The starting design is an antibody Fv modelled against a bacterial transcription regulator of the Cro/CI family. It sits across a charged patch of helices and a connecting loop. All structures and binding effects described here come from computation, and none has been measured.

Target: MPVDEPHRVLCHLDDLLERRGMTLAALADAVGVTVVNLSVLKNNRAKAVRFSTLTAICEALDCAVGELFTIAPE

Starting design: VH: EVKLQESGGGLVQPGGSLKLSCATSGFTISDYYMYWVRQTPEKRLEWVAYITGLLGLKYYPDTVKGRFTISRDNAKNTLYLQMSRLKSEDTAMYYCARKDPVTRKLYWGQGTTVTVSS VL: DIVLTQSPSSLSASLGDTITITCHASQNVYNYLSWYQQKPGNIPKLLIYKASNLNTGVPSRFSGSGSGTGFTLTISSLQPEDIATYYCQQDDGGPLTFGGGTKLEIK

In silico complex, binder last:
Amino acid sequence: MPVDEPHRVLCHLDDLLERRGMTLAALADAVGVTVVNLSVLKNNRAKAVRFSTLTAICEALDCAVGELFTIAPE
Amino acid sequence: EVKLQESGGGLVQPGGSLKLSCATSGFTISDYYMYWVRQTPEKRLEWVAYITGLLGLKYYPDTVKGRFTISRDNAKNTLYLQMSRLKSEDTAMYYCARKDPVTRKLYWGQGTTVTVSS
Amino acid sequence: DIVLTQSPSSLSASLGDTITITCHASQNVYNYLSWYQQKPGNIPKLLIYKASNLNTGVPSRFSGSGSGTGFTLTISSLQPEDIATYYCQQDDGGPLTFGGGTKLEIK
């Protein structure tokens, strides 16, 4: 039986934005993506993220990829 | 070998302007977060600007926002701090620093002195 | 912004003593805390990074501990060359903040 395309990747964008004092809109502008695209990522609804976008997000937030994403336990 | 050397400090009157330079070698400046940090006569250390590596985003504390501008010339591997509307409170030793992306270690230059006095 | 509070602001100790300096962060900085030594007339020198990692070339009598909001620098077997001011510094990302410094004198 194919498993529904759920994933256990948790995005910590909300926590990182708060820690940096940065708005979602400011991050979107800095990275060059739409607020809607970041909101999808923030709410764990994204199916994919380009590595170039991932790099830009982590640079703008001054964080490691592993701080942005973790794998939730079952 | 990582090297950072600041220049351009001096004596300036209140309301004046000054541009600091930081010549770097041993690394590609656009790969790193670069900072300007100052040490006041009271020996307090404080950050006054930084620029991110890839994106070149620029950030300032409220105390200098609108008066200071960080910039870089990637071809010359040089960091700059343009200071305007200088106040006596801006009197300090100014350092440039490189932050390692993994360890977060700061590598410091030798500093250049800025004195704002009538 | 994150405020770092160092304690004490100054202290006087004897050669061979073990001393501690504390640094309190106003919010969680995880382990992103460094310790610097600054001798008169010199630039700040990194001693400890990521709370507990000894920087290359730093004597093992220096050690760091802590996480979250509370951090400690320990100097054992105090030597004459340890006369300096010590600073903590946080880097939880982006802005850097520094403690007010601890001036160490040897009796």

Numbering runs sequentially along each chain. VH CDR-H2 wraps around the target's helical E59, while VH K99 and R104 reach the target's D62 and E67. VL lies against the target's R19 and R20. Each variant is compared with the baseline, the best design so far.

The first variant combines VH Y33->M, T52->R and L54->T. All three original residues rest against target E59, and Y33 also hydrogen bonds to its backbone and touches D62. Computed binding goes down sharply. No reliable pose emerges, so the damage cannot be assigned to any one change.

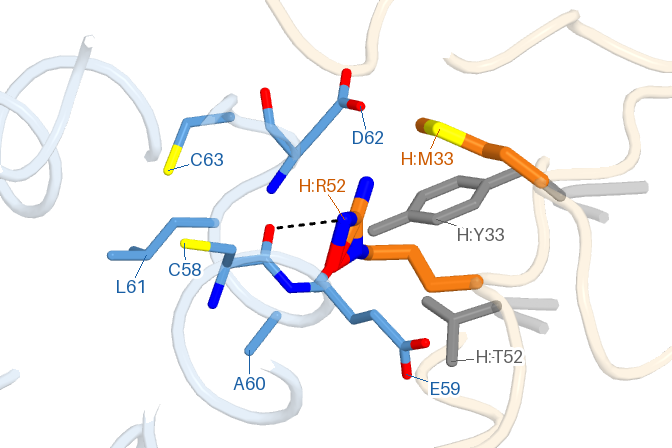
VH T52->R and Y33->M near target E59 and D62, with old side chains gray, new ones orange and target residues blue. Each close-up shows one of several predicted models, with close polar atoms joined by dashes; some don't hold up in repeat predictions, and the text doesn't count them.

VL Y30->N and Y32->V replace two CDR-L1 tyrosines, one lying against target R19 and the other hydrogen bonding to E67. The pair is predicted to be harmless but no help, and the baseline stays. N30 only grazes R19, V32 makes no lasting contact, and VH T52 gains a hydrogen bond to target E59. These tyrosines may be peripheral, or the new bond may offset their loss.

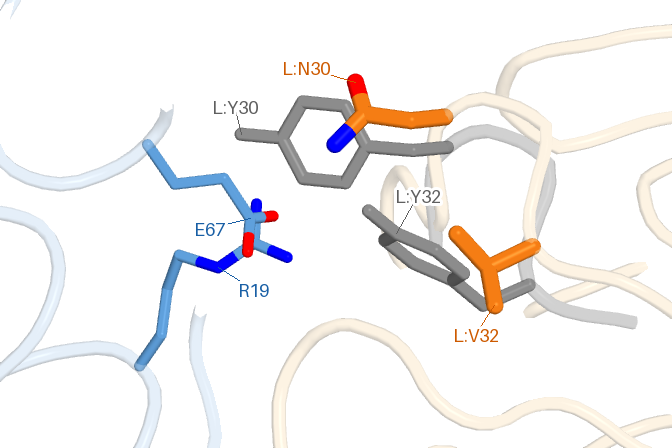
VL Y30->N and Y32->V beside target R19 and E67.

VH L55->R changes a leucine that nestles against target A56, E59 and A60, with its backbone bonded to E59. Predicted affinity falls steeply, and the complex has no dependable pose. A long, charged side chain probably suits this alanine-lined surface poorly, even with a glutamate nearby.

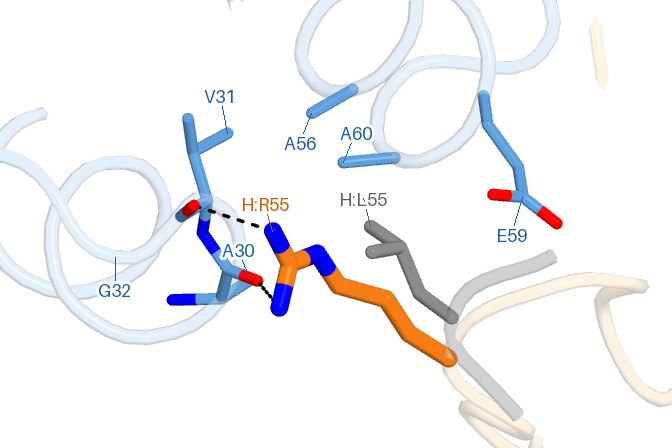
VH L55->R among target A30, A56, E59 and A60.

VH G53->P alters a glycine whose backbone hydrogen bonds to target E59. The modelled interaction gets stronger, and this becomes the baseline. Proline cannot donate that bond, but its ring packs against E59. VH T52 gains a hydrogen bond to the same glutamate, and VH Y59 now touches target M22 and bonds to the backbone of A60. Proline may stiffen the loop in a shape that fits.

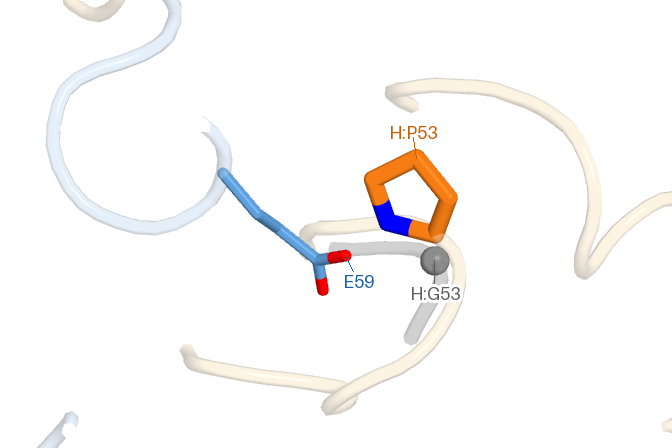
VH G53->P next to target E59.

Next come VH L54->K and VL D92->L. L54 bonds to target E59 through its backbone, while D92 forms salt bridges with target R19 and R20 and a backbone bond to R20. Predicted affinity rises, and both changes are kept. K54 preserves the backbone bond, L92 packs against R19 and bonds to it through the backbone, and VH Y59 loses its bond to A60. Lysine may suit the acidic surroundings, or leucine the hydrocarbon stem of R19, but their contributions cannot be separated.

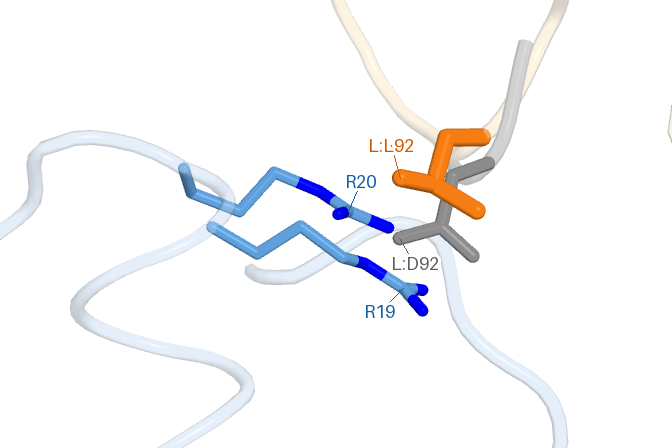
VL D92->L beside target R19 and R20.

VH R104->Q replaces an arginine that forms salt bridges with target D62 and E67 and bonds to the backbone of D62. This is predicted to be very harmful, and no trustworthy pose remains. Glutamine can hydrogen bond, but likely lacks the charge and reach to span both acids.

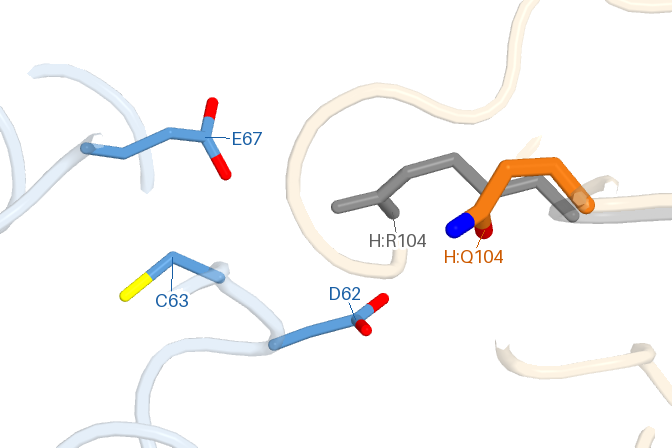
VH R104->Q overlaid on the baseline pose, near target D62, C63 and E67.

VH Y33->F removes just a hydroxyl from the tyrosine that bonds to the backbone of target E59 and leans on E59 and D62. Computed binding drops a long way. The ring still packs against both residues, but the hydrogen bond is gone, which points to the hydroxyl as an important anchor.

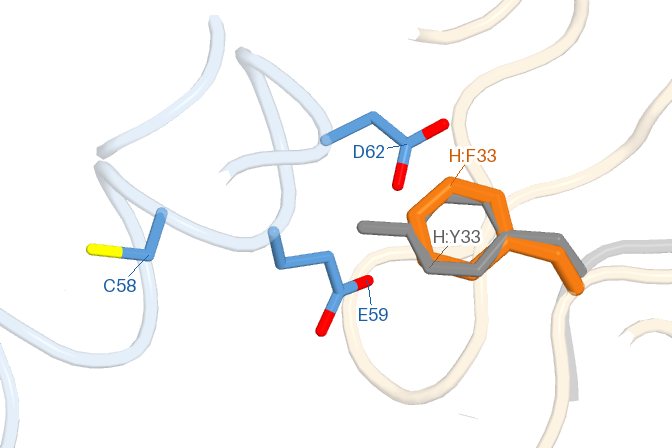
VH Y33->F near target C58, E59 and D62.

Another variant combines VH Y50->R, Y59->E and K99->R. Y50 has no persistent contact, Y59 touches target M22, and K99 pairs with target D62. The trio is predicted to be helpful and joins the baseline. R50 adds a salt bridge to D62, R99 maintains the existing one, and the new VH E59 pairs with target R20. R50 also sits close to R20, a repulsion that the glutamate may soften. Better charge matching is a plausible explanation for the combined gain.

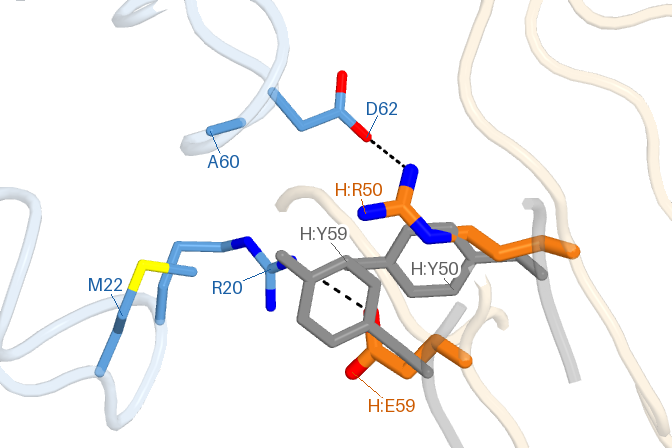
VH Y50->R and Y59->E near target R20, M22, A60 and D62.

VH R50->I and VL L92->Y change the arginine paired with target D62 and the leucine resting on R19. The modelled interaction gets much weaker. Y92 keeps the leucine's contacts, but I50 makes no stable ones. VH R104 loses its salt bridge to E67 and VL G94 its bond to D62, though VH Y33 gains a bond to D62 and G94 one to R19. The missing charge at VH 50 is a likely contributor.

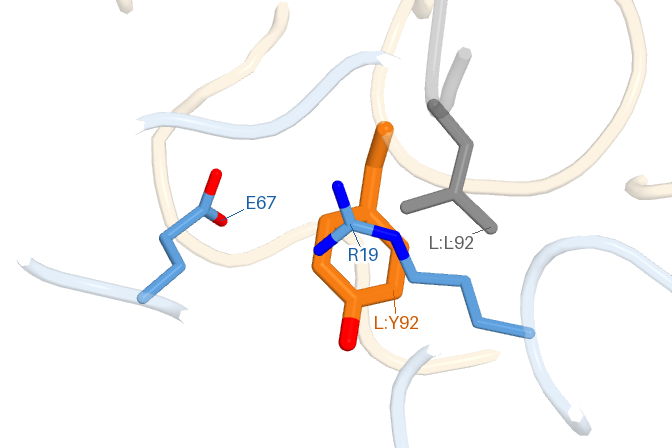
VL L92->Y with target R19 and E67.

VL G93->D adds an acid where glycine only brushes target R20 and D62. Predicted affinity falls. D93 lies against R20 without forming a salt bridge, while the VH R104 bridge to E67 and the VL L92 backbone bond to R19 disappear. The side chain may shift the loop, or its charge may be unwelcome so near D62.

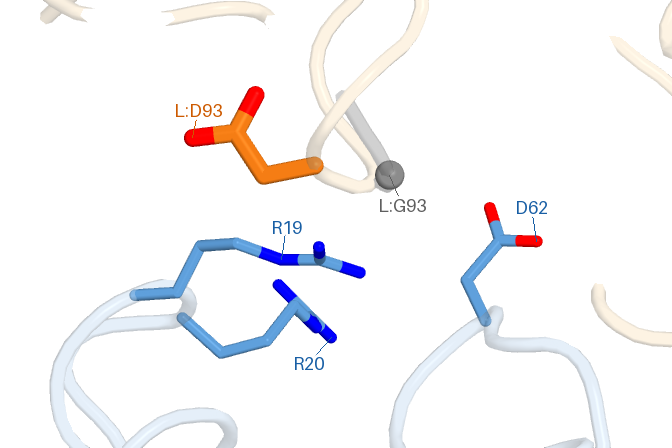
VL G93->D near target R19, R20 and D62.

VH R99->Y and VL L92->K replace a salt-bridge partner of target D62 and the leucine against R19. Computed binding goes down substantially. Y99 finds no steady partner, while K92 retains the R19 contacts and adds a bond to its backbone. VH Y33 and P101 gain contacts around D62, but VH R104 loses its bond to that backbone, and some packing on A30 and E67 goes too. Removing a positive charge from D62 and placing one beside R19 could both be costly.

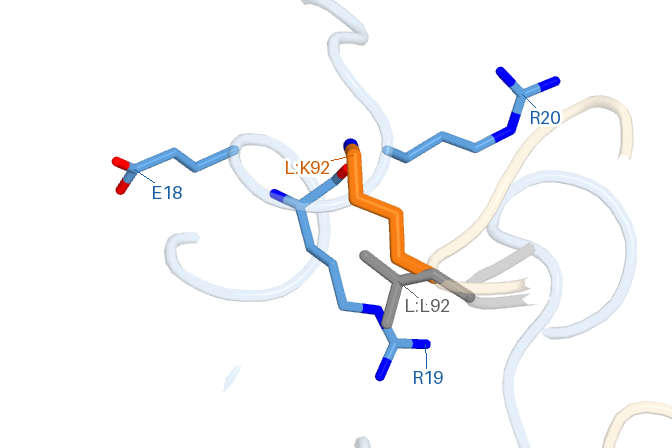
VL L92->K beside target E18, R19 and R20.

VH Y33->W, VH R104->N and VL Y32->G come together. Y33 bonds to the backbone of target E59, R104 bridges D62 and E67, and Y32 both touches and bonds to E67. The combination is predicted to be severely harmful and gives no reliable pose. That fits the earlier single changes at VH 33 and 104, since tryptophan lacks the hydroxyl and asparagine the charge.

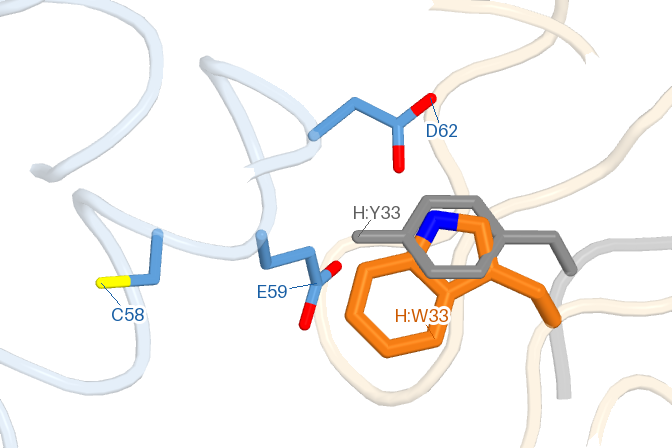
VH Y33->W near target C58, E59 and D62.

VH P53->F, VH R104->G and VL L92->E alter the proline on target E59, the arginine between D62 and E67, and the leucine on R19. Predicted affinity plunges, with no convincing placement of the Fv. Losing R104 could be enough to explain this, so little can be said about the other two changes.

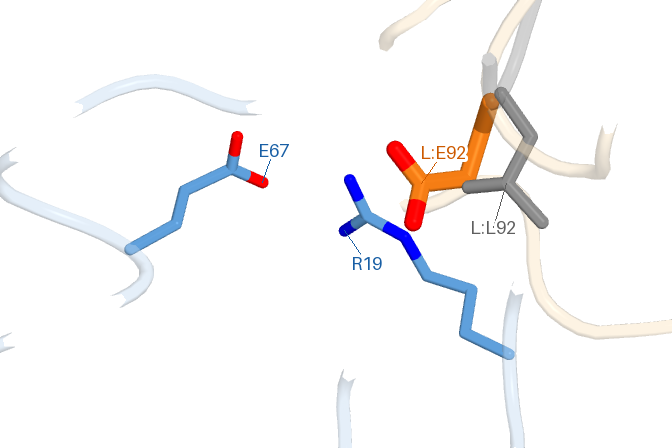
VL L92->E overlaid on the baseline pose, with target R19 and E67.

VH R50->K keeps the positive charge that pairs with target D62 close to R20. The modelled interaction gets weaker. Lysine still forms the salt bridge, but VH R104 loses its bridge to E67 and VL G94 its bond to D62. Arginine's broader, flat end may hold the surrounding network in better register.

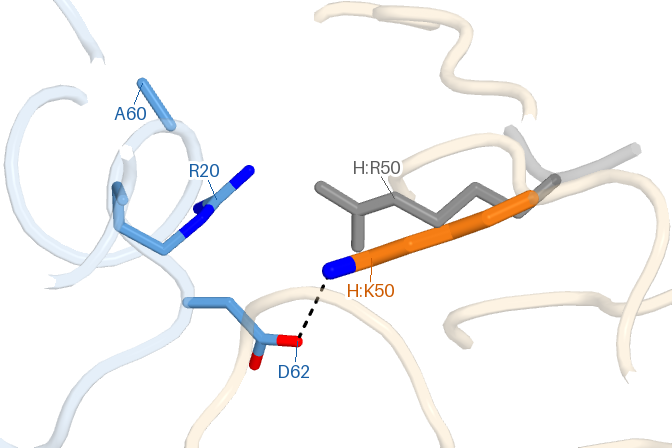
VH R50->K near target R20, A60 and D62.

VH P53->D puts an acid in place of the ring that packs against target E59. Computed binding goes down heavily, and the pose becomes uncertain. Aspartate probably repels the glutamate while also giving up proline's rigidity.

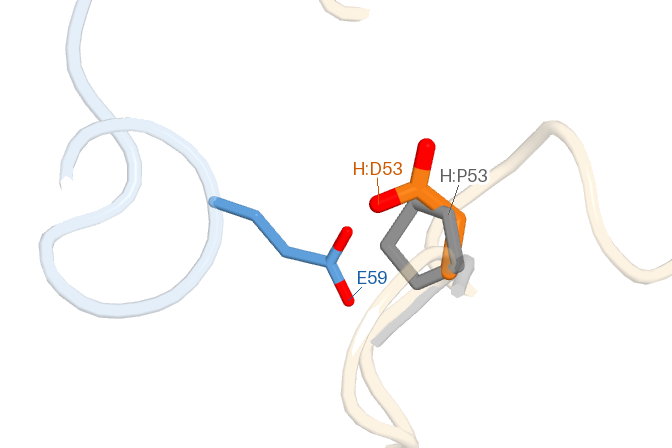
VH P53->D overlaid on the baseline pose, beside target E59.

VH R50->Y, P53->G and K54->L restore three starting residues. In the baseline, R50 pairs with target D62, P53 packs against target E59, and K54 bonds to that glutamate through its backbone. The reversal is predicted to be very harmful, and no dependable pose is found. It undoes parts of three earlier gains, though the share of each is unknown.

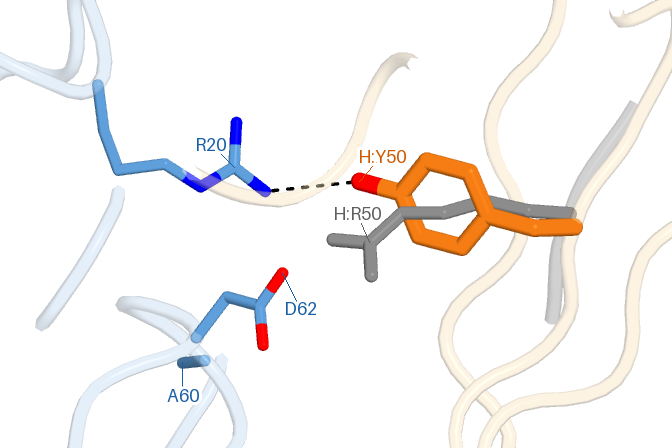
VH R50->Y near target R20, A60 and D62.

VH R50->V, VL L92->K and VL G93->D affect the salt bridge to target D62, the packing on R19, and the glycine skimming R20 and D62. Predicted affinity falls far, leaving no credible pose. Valine cannot pair with D62, and D93 was already unfavorable alone, so the penalties may add up.

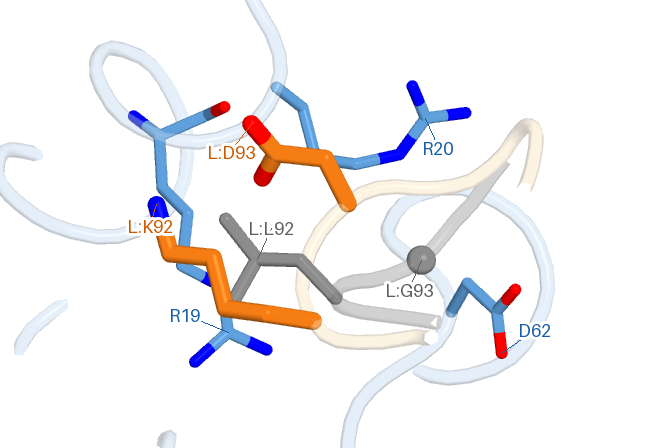
VL L92->K and G93->D overlaid on the baseline pose, near target R19, R20 and D62.

VH L55->F enlarges the leucine that rests on target A56 and E59 and bonds to E59 through its backbone. The modelled interaction gets much weaker. F55 keeps those contacts, but VL Y32 no longer packs against E67 and VL L92 loses its bond to R19. The local contacts do not explain so large a drop, although the bulkier ring might tilt the Fv.

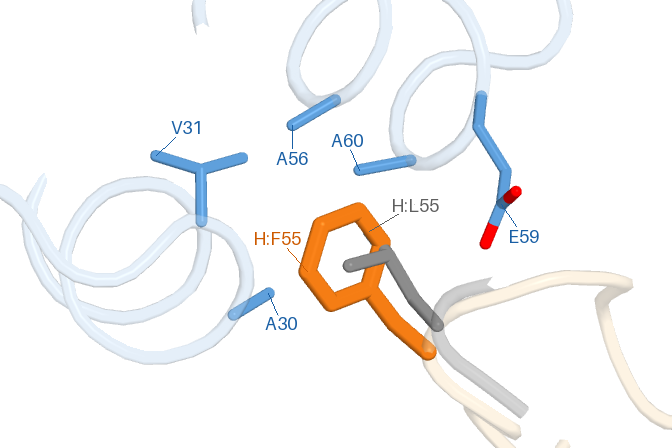
VH L55->F among target A30, A56, E59 and A60.

The best design overall carries VH Y50->R, G53->P, L54->K, Y59->E and K99->R, plus VL D92->L. Its predicted binding is far stronger than that of the start, and its interface is modelled with confidence.

Final design: VH: EVKLQESGGGLVQPGGSLKLSCATSGFTISDYYMYWVRQTPEKRLEWVARITPKLGLKEYPDTVKGRFTISRDNAKNTLYLQMSRLKSEDTAMYYCARRDPVTRKLYWGQGTTVTVSS VL: DIVLTQSPSSLSASLGDTITITCHASQNVYNYLSWYQQKPGNIPKLLIYKASNLNTGVPSRFSGSGSGTGFTLTISSLQPEDIATYYCQQDLGGPLTFGGGTKLEIK

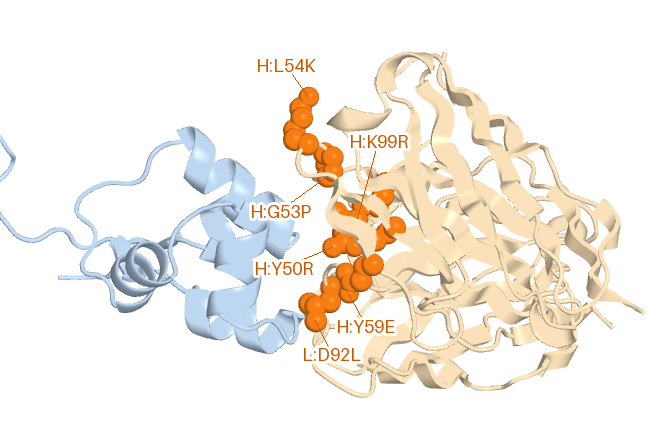
The whole final complex, with the target pale blue, the binder pale orange and side chains that differ from the start as orange spheres.

The predictions favor a binder that surrounds target D62 with positive charge. The best design uses arginines at VH 50, 99 and 104, with R104 also reaching E67, and even lysine at VH 50 falls short. Around target E59, they favor tyrosine with its hydroxyl at VH 33, proline at VH 53 and leucine at VH 55, alongside hydrogen bonds from VH T52 and the backbones of VH 54 and 55. On the target's basic side, glutamate at VH 59 pairs with R20 and leucine at VL 92 rests on R19, although both, like VH K54, were only introduced with other changes.

The models argue against neutral residues at VH 50, 99 or 104, acids at VH 53 or VL 93, and arginine or phenylalanine at VH 55. The two CDR-L1 tyrosines appear more forgiving, at least in the starting design.